The target is an archaeal phosphopantetheine adenylyltransferase.

Target sequence: MKEKSVCIGGTFDRLHRGHRALIDKAFEVAGEKGRVFIGIVMNSKKNGVLSFEKRKKELMDYLERKGFVDRATIQPIFDKYGPSISGNFDAIVVSDETFPAAEEINEKRKKLGKKPLQIICIPFVLSKDGKPISSSRIRKGEIDREGNPR

Starting binder: SEEEFVAAMKKSERMKEYFEREKREHPGFFGGMTEKQYLQYVYKEYEAARNGEYELTPELREIIEEALQ

Backbone model:
């Protein structure tokens, strides 16, 4: 079975069920021997975002619980594309929100003579009220990290 | 400046060895980078660390500080 190199990126603020779905899908796509590269946005412009170290710690804790640590790489990224334009990746996993960025990445990769990434889009994970789980809603105290009302 | 930083790092054998190790351990992320691209990325990490937004590993911090002397 061919191993794949998969990338995902995001702020990963207040790790929630939606983030876990994205991560789980990335490792599924990579396969048992594939690797997943996770870019954490360093310079978020959103107010109230946790520090990079706290966001990384929550992510690492999840990866450990899932047994993914040995196949994961976590690095800061300094723009919305991160290493996806120049990196040696086979696929990117995105949500509906980030799908347009993946298309932009493939346009830029084409200009560099790189193979396009396979784009795998997953649906938003919904809270119990039928709305997407988001870090913003968690920061506002509307829901917890599982999407339960608070 | 980024250009001065990159030039200083290119003179460091410890930085070259560090980059080769990063490429081996993280080939998807770093394996497609030229030395210049890698050093530009390290510059951004260094800037973030100076601003208190990021913490460099002790090894990388030492390598950078040594090369900038």
């Amino acid at each position: 079975m061919k191993e794949k190199s998969v990338c995902i990126g995001g702020t990963f603020d207040r790790l929630h069920r939606g983030h876990r779905a994205l991560i789980d899908k990335a490792f599924e796509v990579a396969g048992e021997k594939g690797r997943v590269f996770i870019g954490i946005v360093m310079n978020s412009k959103k107010n109230g975002v946790l520090s990079f170290e706290k966001r990384k710690k929550e992510l690492m804790d999840y990866l450990e619980r899932k047994g993914f640590v040995d196949r994961a790489t976590i690095q800061p990224i300094f723009d919305k594309y991160g290493p996806s334009i120049s990196g040696n990746f086979d696929a990117i996993v995105v949500s509906d929100e980030t799908f347009p960025a993946a298309e932009e990445i493939n346009e830029k990769r084409k200009k560099l003579g790189k193979k396009p990434l396979q784009i795998i889009c997953i649906p938003f994970v919904l809270s119990k009220d039928g709305k997407p789980i988001s870090s913003s809603r968690i920061r506002k105290g509307e829901i917890d990290r599982e999407g339960n009302p608070r | 400046s980024e250009e001065e930083f990159v030039a200083a790092m290119k003179k460091s054998e410890r930085m070259k060895e560090y980059f080769e190790r990063e490429k081996r351990e993280h080939p998807g992320f770093f394996g497609g980078m030229t030395e210049k691209q890698y050093l530009q990325y390290v510059y951004k990490e260094y800037e973030a660390a100076r601003n208190g937004e990021y913490e460099l590993t002790p090894e990388l911090r030492e390598i950078i500080e040594e090369a900038l002397q």

Nothing here was tested at the bench: all structures and effects on binding are a model's predictions.

## Round 1: Glu53Asp

What does shortening an acidic loop residue of the binder, Glu53Asp, do? Predicted affinity stays about level. Glu53 only grazes target Met42, Asn43 and Phe52, and aspartate still brushes Met42 and Phe52, so there is probably little to lose. The starting design remains the parent sequence, the best so far, on which each round builds.

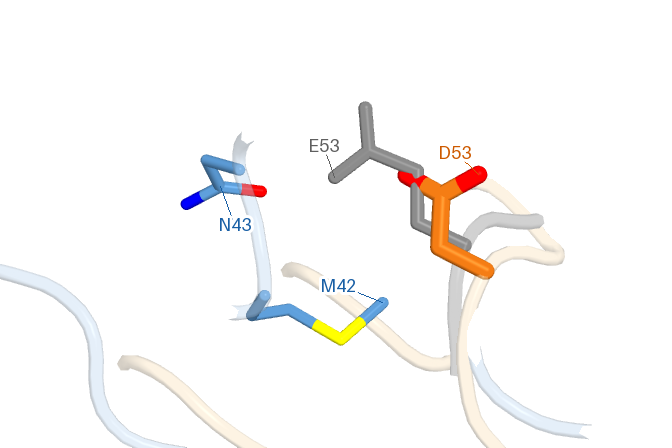
Glu53Asp beside target Met42 and Asn43, with the old side chain gray, the new one orange and the target's residues blue. These views use one predicted model apiece and draw its polar contacts as dashes; some don't hold up in repeat predictions, and the text doesn't count them.

## Round 2: Tyr41Gln

How does Tyr41Gln, in the binder's fourth helix, fare? Computed binding goes down sharply. Tyr41 hydrogen bonds to target Gln75 and the backbone of Pro76 while lying against Phe78. With glutamine, the binder cannot be placed reliably. Glutamine can also form hydrogen bonds, so the tyrosine's reach and ring are probably what is missing.

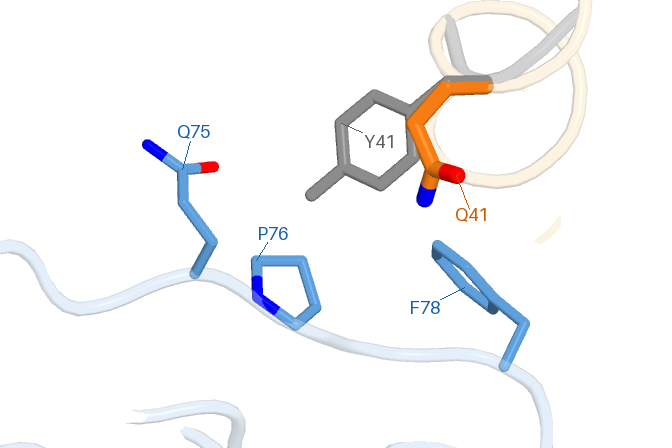
Tyr41Gln overlaid on the parent's pose, with target Gln75, Pro76 and Phe78.

## Round 3: His26Phe, Phe29Leu, Lys44Leu

What follows from combining His26Phe, Phe29Leu and Lys44Leu? The modelled interaction gets much weaker. In the parent, loop residue His26 hydrogen bonds to target Thr73, Phe29 in the third helix nestles against target Phe37, Gln75 and Pro83, and Lys44 in the fourth rests on target Phe78. The variant has no dependable pose, and no single mutation can be blamed.

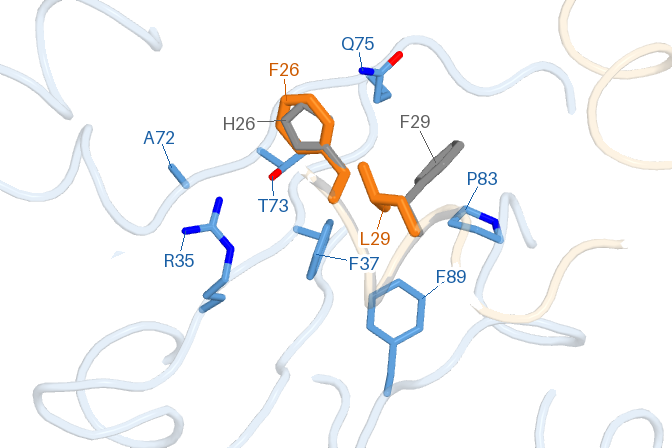
Phe29Leu and His26Phe overlaid on the parent's pose, near target Phe37, Thr73, Gln75 and Pro83.

## Round 4: Gly28Leu

What happens when Gly28Leu adds a side chain to the binder's third helix? Computed binding hardly moves. Leucine meets target Ser5 and Phe89, but the backbone hydrogen bond from Gly28 to target Asn88 disappears, as does the one from binder His26 to target Thr73. Gains and losses may cancel, and the parent sequence is unchanged.

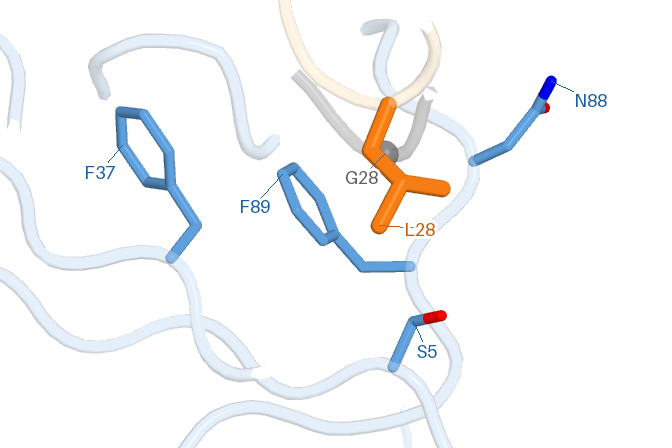
Gly28Leu with target Ser5, Phe37, Asn88 and Phe89.

## Round 5: His26Lys

How does the complex respond to His26Lys in the binder's loop? Predicted affinity increases. Histidine's hydrogen bond to target Thr73 is gone, but lysine lies along both Thr73 and Gln75. A long, flexible chain with a polar tip plausibly suits this polar stretch of strand. This variant becomes the parent sequence.

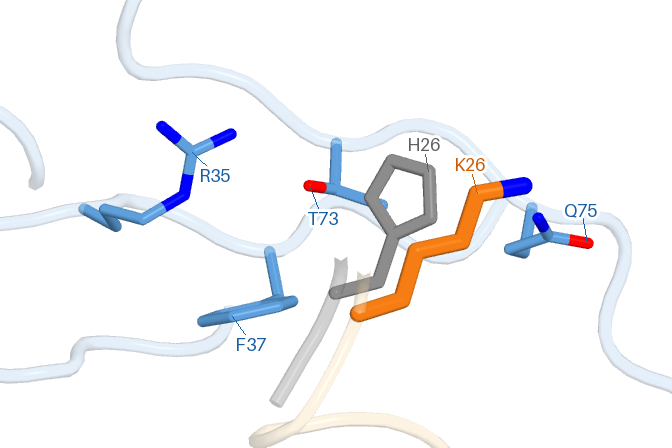
His26Lys with target Arg35, Phe37, Thr73 and Gln75.

## Round 6: Gly28Leu

What does Gly28Leu do with Lys26 in place? The mutation is predicted to destabilize the complex. The backbone bond to target Asn88 is again lost, and leucine now touches target Ser5 and Arg35 instead of Ser5 and Phe89. Its effect seems to depend on the surrounding binder sequence. Glycine stays.

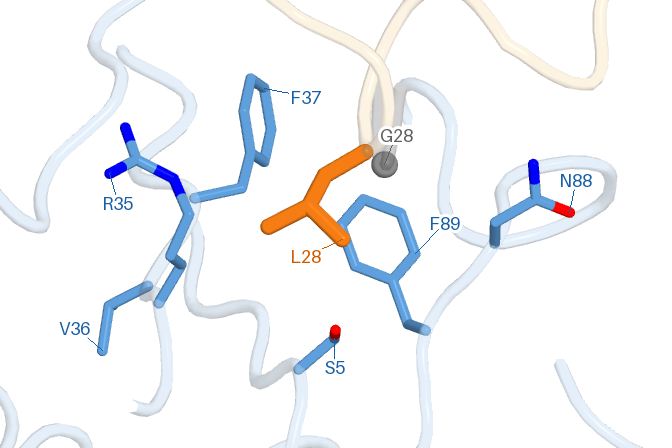
Gly28Leu among target Ser5, Arg35, Phe37, Asn88 and Phe89.

## Round 7: Tyr54Leu

What comes of Tyr54Leu, in the loop after the binder's fourth helix? Predicted affinity decreases steeply. The tyrosine ring sits against target Phe52 and Pro76, whereas the leucine variant finds no reliable placement. In this parent sequence, the smaller side chain may cover too little of that nonpolar patch.

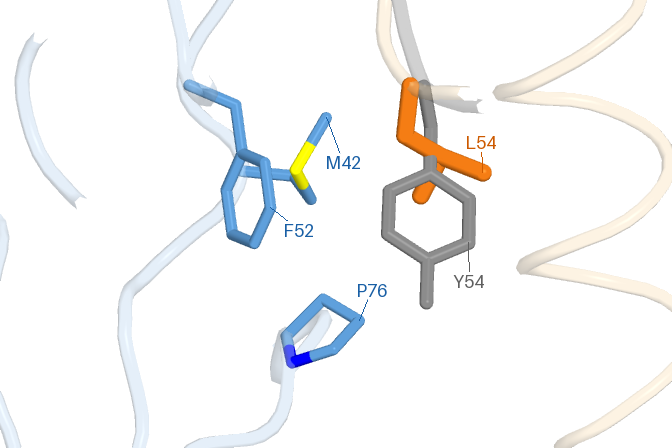
Tyr54Leu overlaid on the parent's pose, with target Met42, Phe52 and Pro76.

## Round 8: Phe29Met, Phe30Leu, Glu53Ala

How do Phe29Met, Phe30Leu and Glu53Ala act together? Computed binding falls a long way. In the parent, Phe29 contacts target Phe37, Thr73, Gln75 and Pro83, Phe30 leans on target Gln75, and Glu53 hydrogen bonds to target Ser44. The variant's position is uncertain. Losing the neighboring rings is a plausible cause, though these mutations are not tested separately.

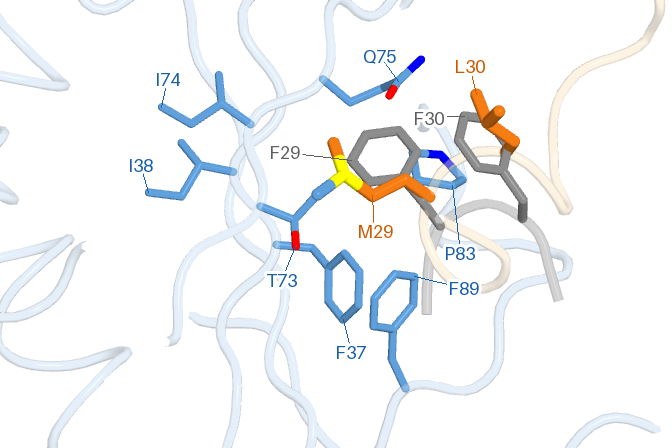
Phe29Met and Phe30Leu near target Phe37, Thr73, Gln75 and Pro83.

## Round 9: Ser1Glu, Lys26Phe, Gly28Asp

What is the effect of Ser1Glu, Lys26Phe and Gly28Asp? The set is predicted to destabilize the complex severely. Binder position 1 makes no lasting contact either way. Asp28 keeps the backbone bond to target Asn88, adds a hydrogen bond to Ser5 and touches Phe89. Phe26 retains target Thr73, but both it and binder Phe30 are out of contact with target Gln75, which may outweigh the additions.

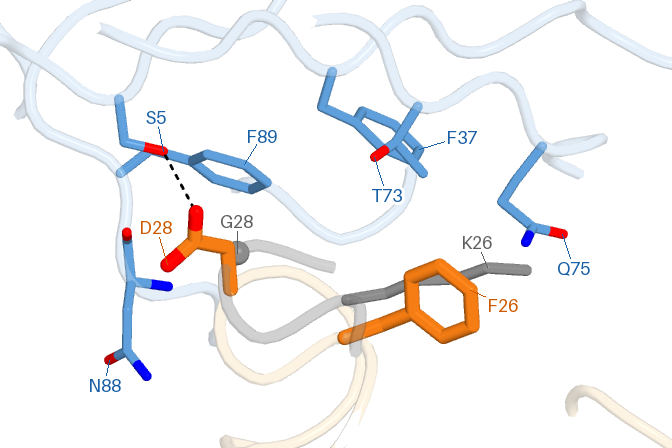
Gly28Asp and Lys26Phe with target Ser5, Thr73, Gln75, Asn88 and Phe89.

## Round 10: Ser1Pro, Gly28Leu, Glu45Met

Where do Ser1Pro, Gly28Leu and Glu45Met lead? The modelled interaction gets stronger. Pro1, like the serine, has no stable contact. Leu28 trades the backbone bond to target Asn88 for packing against Arg35 and Phe37. Met45, in the fourth helix, meets target Phe78 as glutamate did, and an uncharged side chain may suit that ring better. Gly28Leu alone did not help, so its partners probably matter. All three pass into the parent sequence.

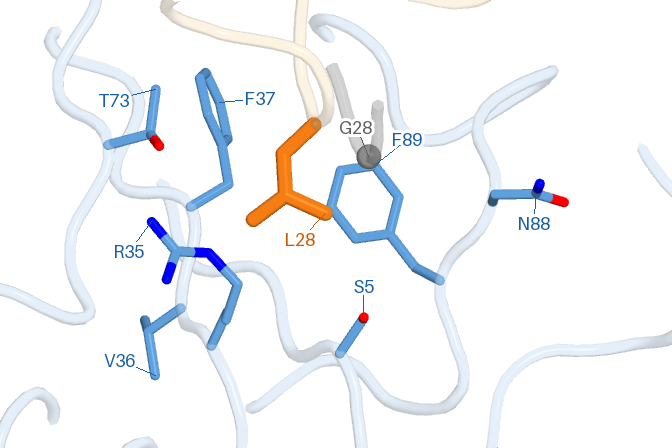
Gly28Leu with target Arg35, Phe37, Asn88 and Phe89.

## Round 11: Phe29Asp, Met45Val, Glu53Trp

What do Phe29Asp, Met45Val and Glu53Trp bring? Predicted affinity drops greatly. Before the change, Phe29 fits against target Phe37, Gln75, Ile77 and Pro83, Met45 covers target Phe78, and Glu53 skims target Met42 and Phe52. Afterward, no trustworthy pose emerges. A charge in the largely nonpolar site of Phe29 is a likely cost, though the other mutations may contribute.

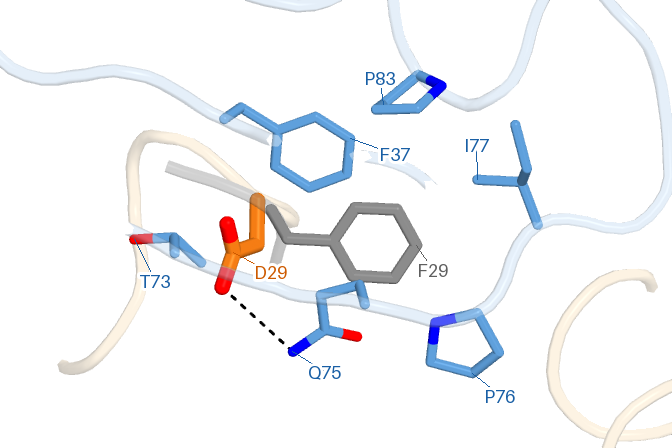
Phe29Asp with target Phe37, Gln75, Ile77 and Pro83.

## Round 12: Lys26Phe, Leu28Asp

How does the pair Lys26Phe and Leu28Asp turn out? Computed binding goes down heavily. Asp28 gives up target Arg35 but gains hydrogen bonds to Ser5 and, through its backbone, Asn88. In this parent Lys26 hydrogen bonds to target Gln75, whereas Phe26 reaches only Thr73. Binder Phe30 also leaves target Gln75, and binder Phe29 leaves target Ile77. As in round 9, new bonds at position 28 apparently cannot offset the losses.

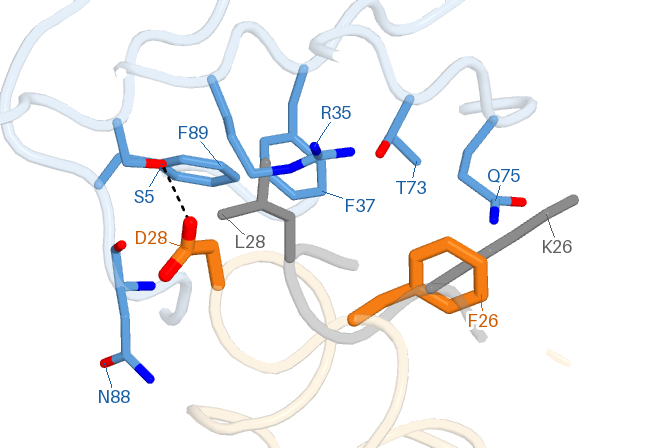
Leu28Asp and Lys26Phe with target Ser5, Arg35, Thr73, Gln75 and Asn88.

## Round 13: Lys26Val

What does Lys26Val do by itself? The modelled interaction gets weaker. The short valine scarcely reaches target Thr73 and Gln75, and lysine's hydrogen bond to Gln75 goes, along with the one from binder Tyr41. This single mutation suggests that lysine's length and polar tip help organize the contacts around target Gln75.

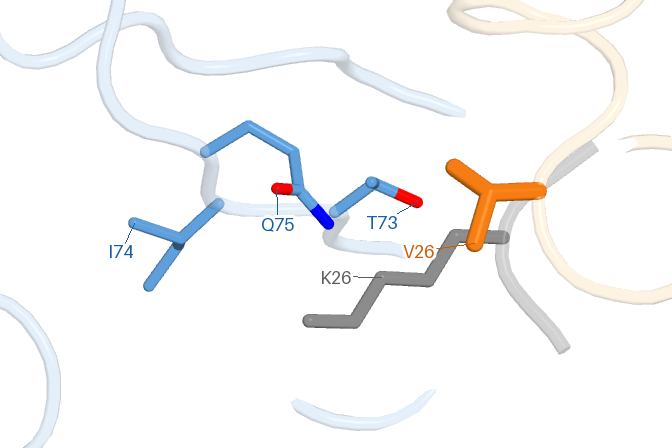
Lys26Val with target Thr73, Ile74 and Gln75.

## Round 14: Phe30Val, Glu53Tyr, Tyr54Arg

What results from Phe30Val, Glu53Tyr and Tyr54Arg? A large decrease in affinity is predicted. The parent has Phe30 on target Gln75, Glu53 at the fringe of the interface, and Tyr54 against target Met42, Phe52 and Pro76. The variant cannot be positioned with confidence. Arginine's charge may suit that nonpolar patch poorly, but its share of the loss is unknown.

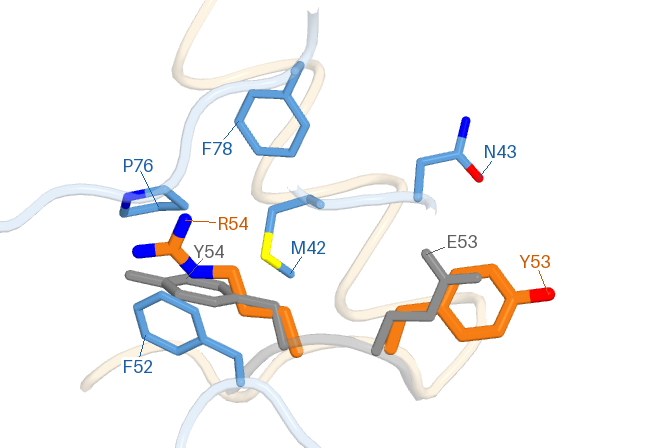
Tyr54Arg and Glu53Tyr overlaid on the parent's pose, near target Met42, Phe52 and Pro76.

## Round 15: Lys44Arg

Does Lys44Arg, exchanging one positive side chain for another, make a difference? Computed binding is essentially unchanged. Arginine lies against target Phe78 as lysine does and adds a hydrogen bond to its backbone. That bond may be worth little where water can compete for it. The parent sequence keeps lysine.

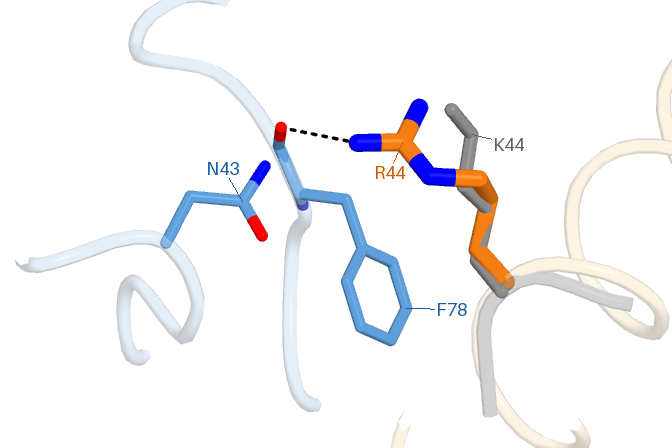
Lys44Arg with target Asn43 and Phe78.

## Round 16: Leu28Phe, Phe29Tyr, Lys44Leu

How do Leu28Phe, Phe29Tyr and Lys44Leu fare? They are predicted to destabilize the complex greatly. Phe28 loses target Phe37 but spreads across Ser5, Arg35, Asn88 and Phe89. Tyr29 keeps the old contacts except target Ile77, and Leu44 still meets target Phe78. Meanwhile, binder Lys26 and Phe30 both part from target Gln75. The bulkier rings may shift this segment, although Lys44Leu could also be responsible.

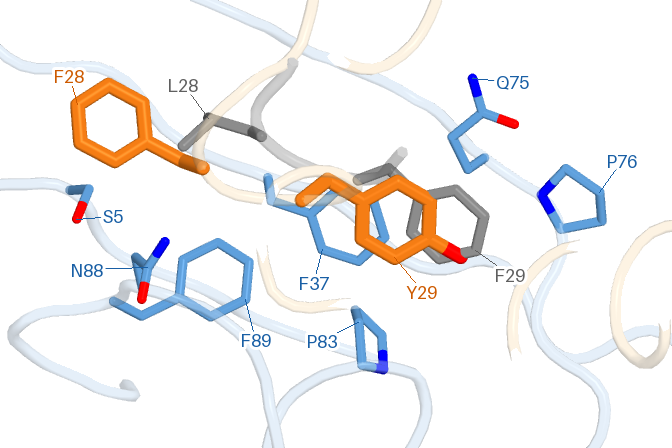
Leu28Phe and Phe29Tyr with target Ser5, Phe37, Gln75, Pro83 and Phe89.

## Round 17: Tyr38Arg, Tyr54Leu

What happens when Tyr38Arg, in the binder's fourth helix, accompanies Tyr54Leu? Computed binding goes up. Neither residue at position 38 holds a steady contact, and Leu54 keeps target Met42 and Pro76 while releasing Phe52. Binder Met45 gains target Pro76 and binder Ala48 gains target Phe78, while binder Leu28, Phe29 and Phe30 lose target Phe37, Ile77 and Gln75, respectively.

The contacts do not explain the contrast with round 7. Arg38 or the mutations from round 10 may make leucine acceptable. Both new mutations join the parent sequence.

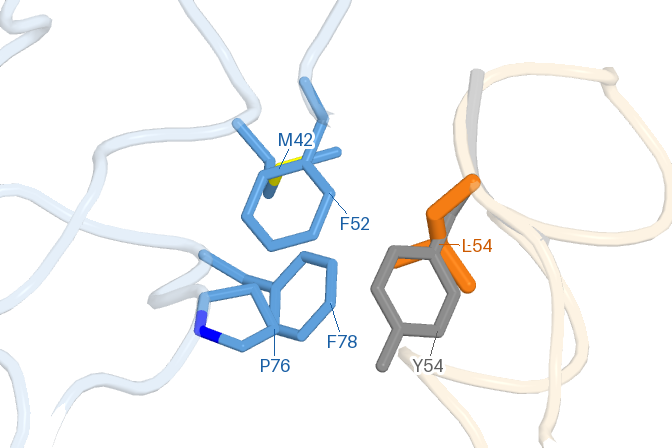
Tyr54Leu with target Met42, Phe52, Pro76 and Phe78.

## Round 18: Lys26Val, Lys44Leu

What is the result of Lys26Val with Lys44Leu? The modelled interaction weakens greatly. Val26 touches target Thr73 but loses both packing and hydrogen bonding with Gln75, echoing round 13. Leu44 stays on target Phe78, so any cost there is not evident from its contacts. Removing two positive charges may also matter.

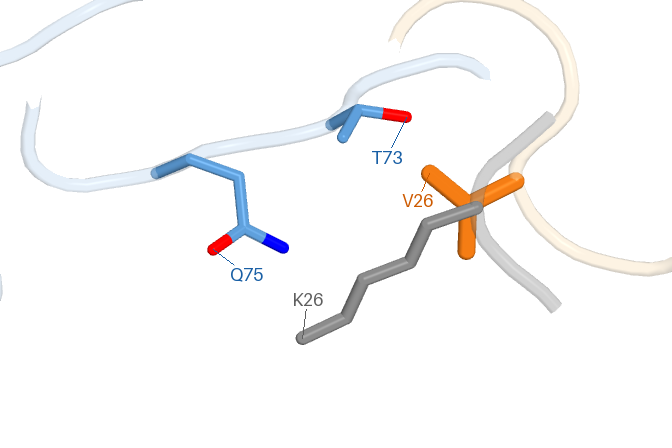
Lys26Val with target Thr73 and Gln75.

## Round 19: Lys26Arg, Tyr41Leu, Glu53Arg

How do Lys26Arg, Tyr41Leu and Glu53Arg affect the complex? Predicted affinity decreases sharply. In the parent, Lys26 and Tyr41 both hydrogen bond to target Gln75, while Glu53 is marginal. The variant has no reliable pose. Leucine cannot make tyrosine's side-chain bonds, so round 2 makes Tyr41Leu a natural suspect, without clearing either arginine.

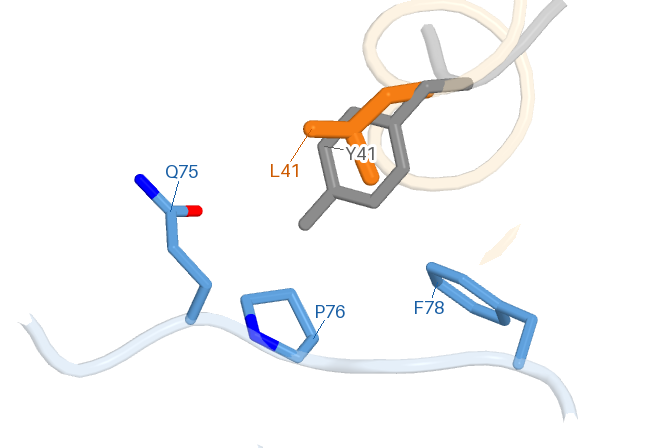
Tyr41Leu overlaid on the parent's pose, with target Gln75, Pro76 and Phe78.

## What this target wants

The best design comes from round 17 and carries Ser1Pro, His26Lys, Gly28Leu, Tyr38Arg, Glu45Met and Tyr54Leu. Its predicted affinity is far higher than the starting design's, and its interface is modelled with confidence.

Final binder: PEEEFVAAMKKSERMKEYFEREKREKPLFFGGMTEKQRLQYVYKMYEAARNGELELTPELREIIEEALQ

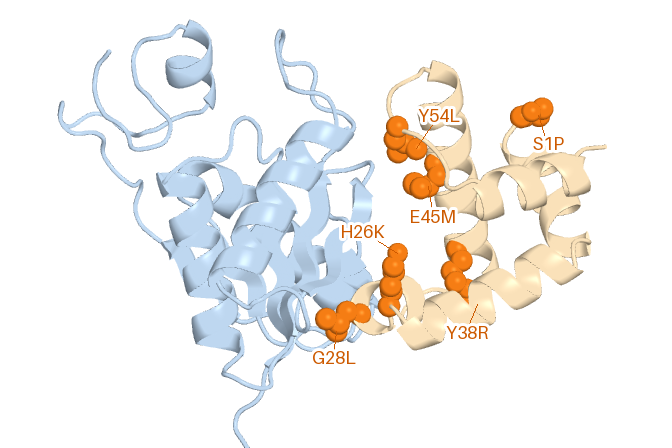
The final complex, with the target pale blue, the binder pale orange and the side chains that differ from the start as orange spheres.

The predictions favor a binder gathered around target Gln75, Pro76 and Phe78. Tyrosine at binder position 41 engages all three, combining a ring with hydrogen bonding. Position 26 does best with a long, polar-tipped lysine reaching target Thr73 and Gln75. Phenylalanine at position 29 covers target Phe37, Gln75 and Pro83, and every variant replacing it has much weaker computed binding, although each carries other mutations.

Around target Phe78, the models favor lysine or arginine at binder position 44, with nonpolar Met45 and Ala48 alongside. Binder Leu28, against target Arg35 and Phe89, and Leu54, against target Met42 and Pro76, are favored only in combination with other mutations.

The predictions argue against replacing binder Tyr41 or putting valine or phenylalanine at position 26. Less certainly, they disfavor leucine at 44, aspartate at 28 and charges at 29 or 54. Extra hydrogen bonds at the edges bring no predicted gain in these designs, while keeping hold of target Gln75 through binder Lys26 and Tyr41 appears to count for much more.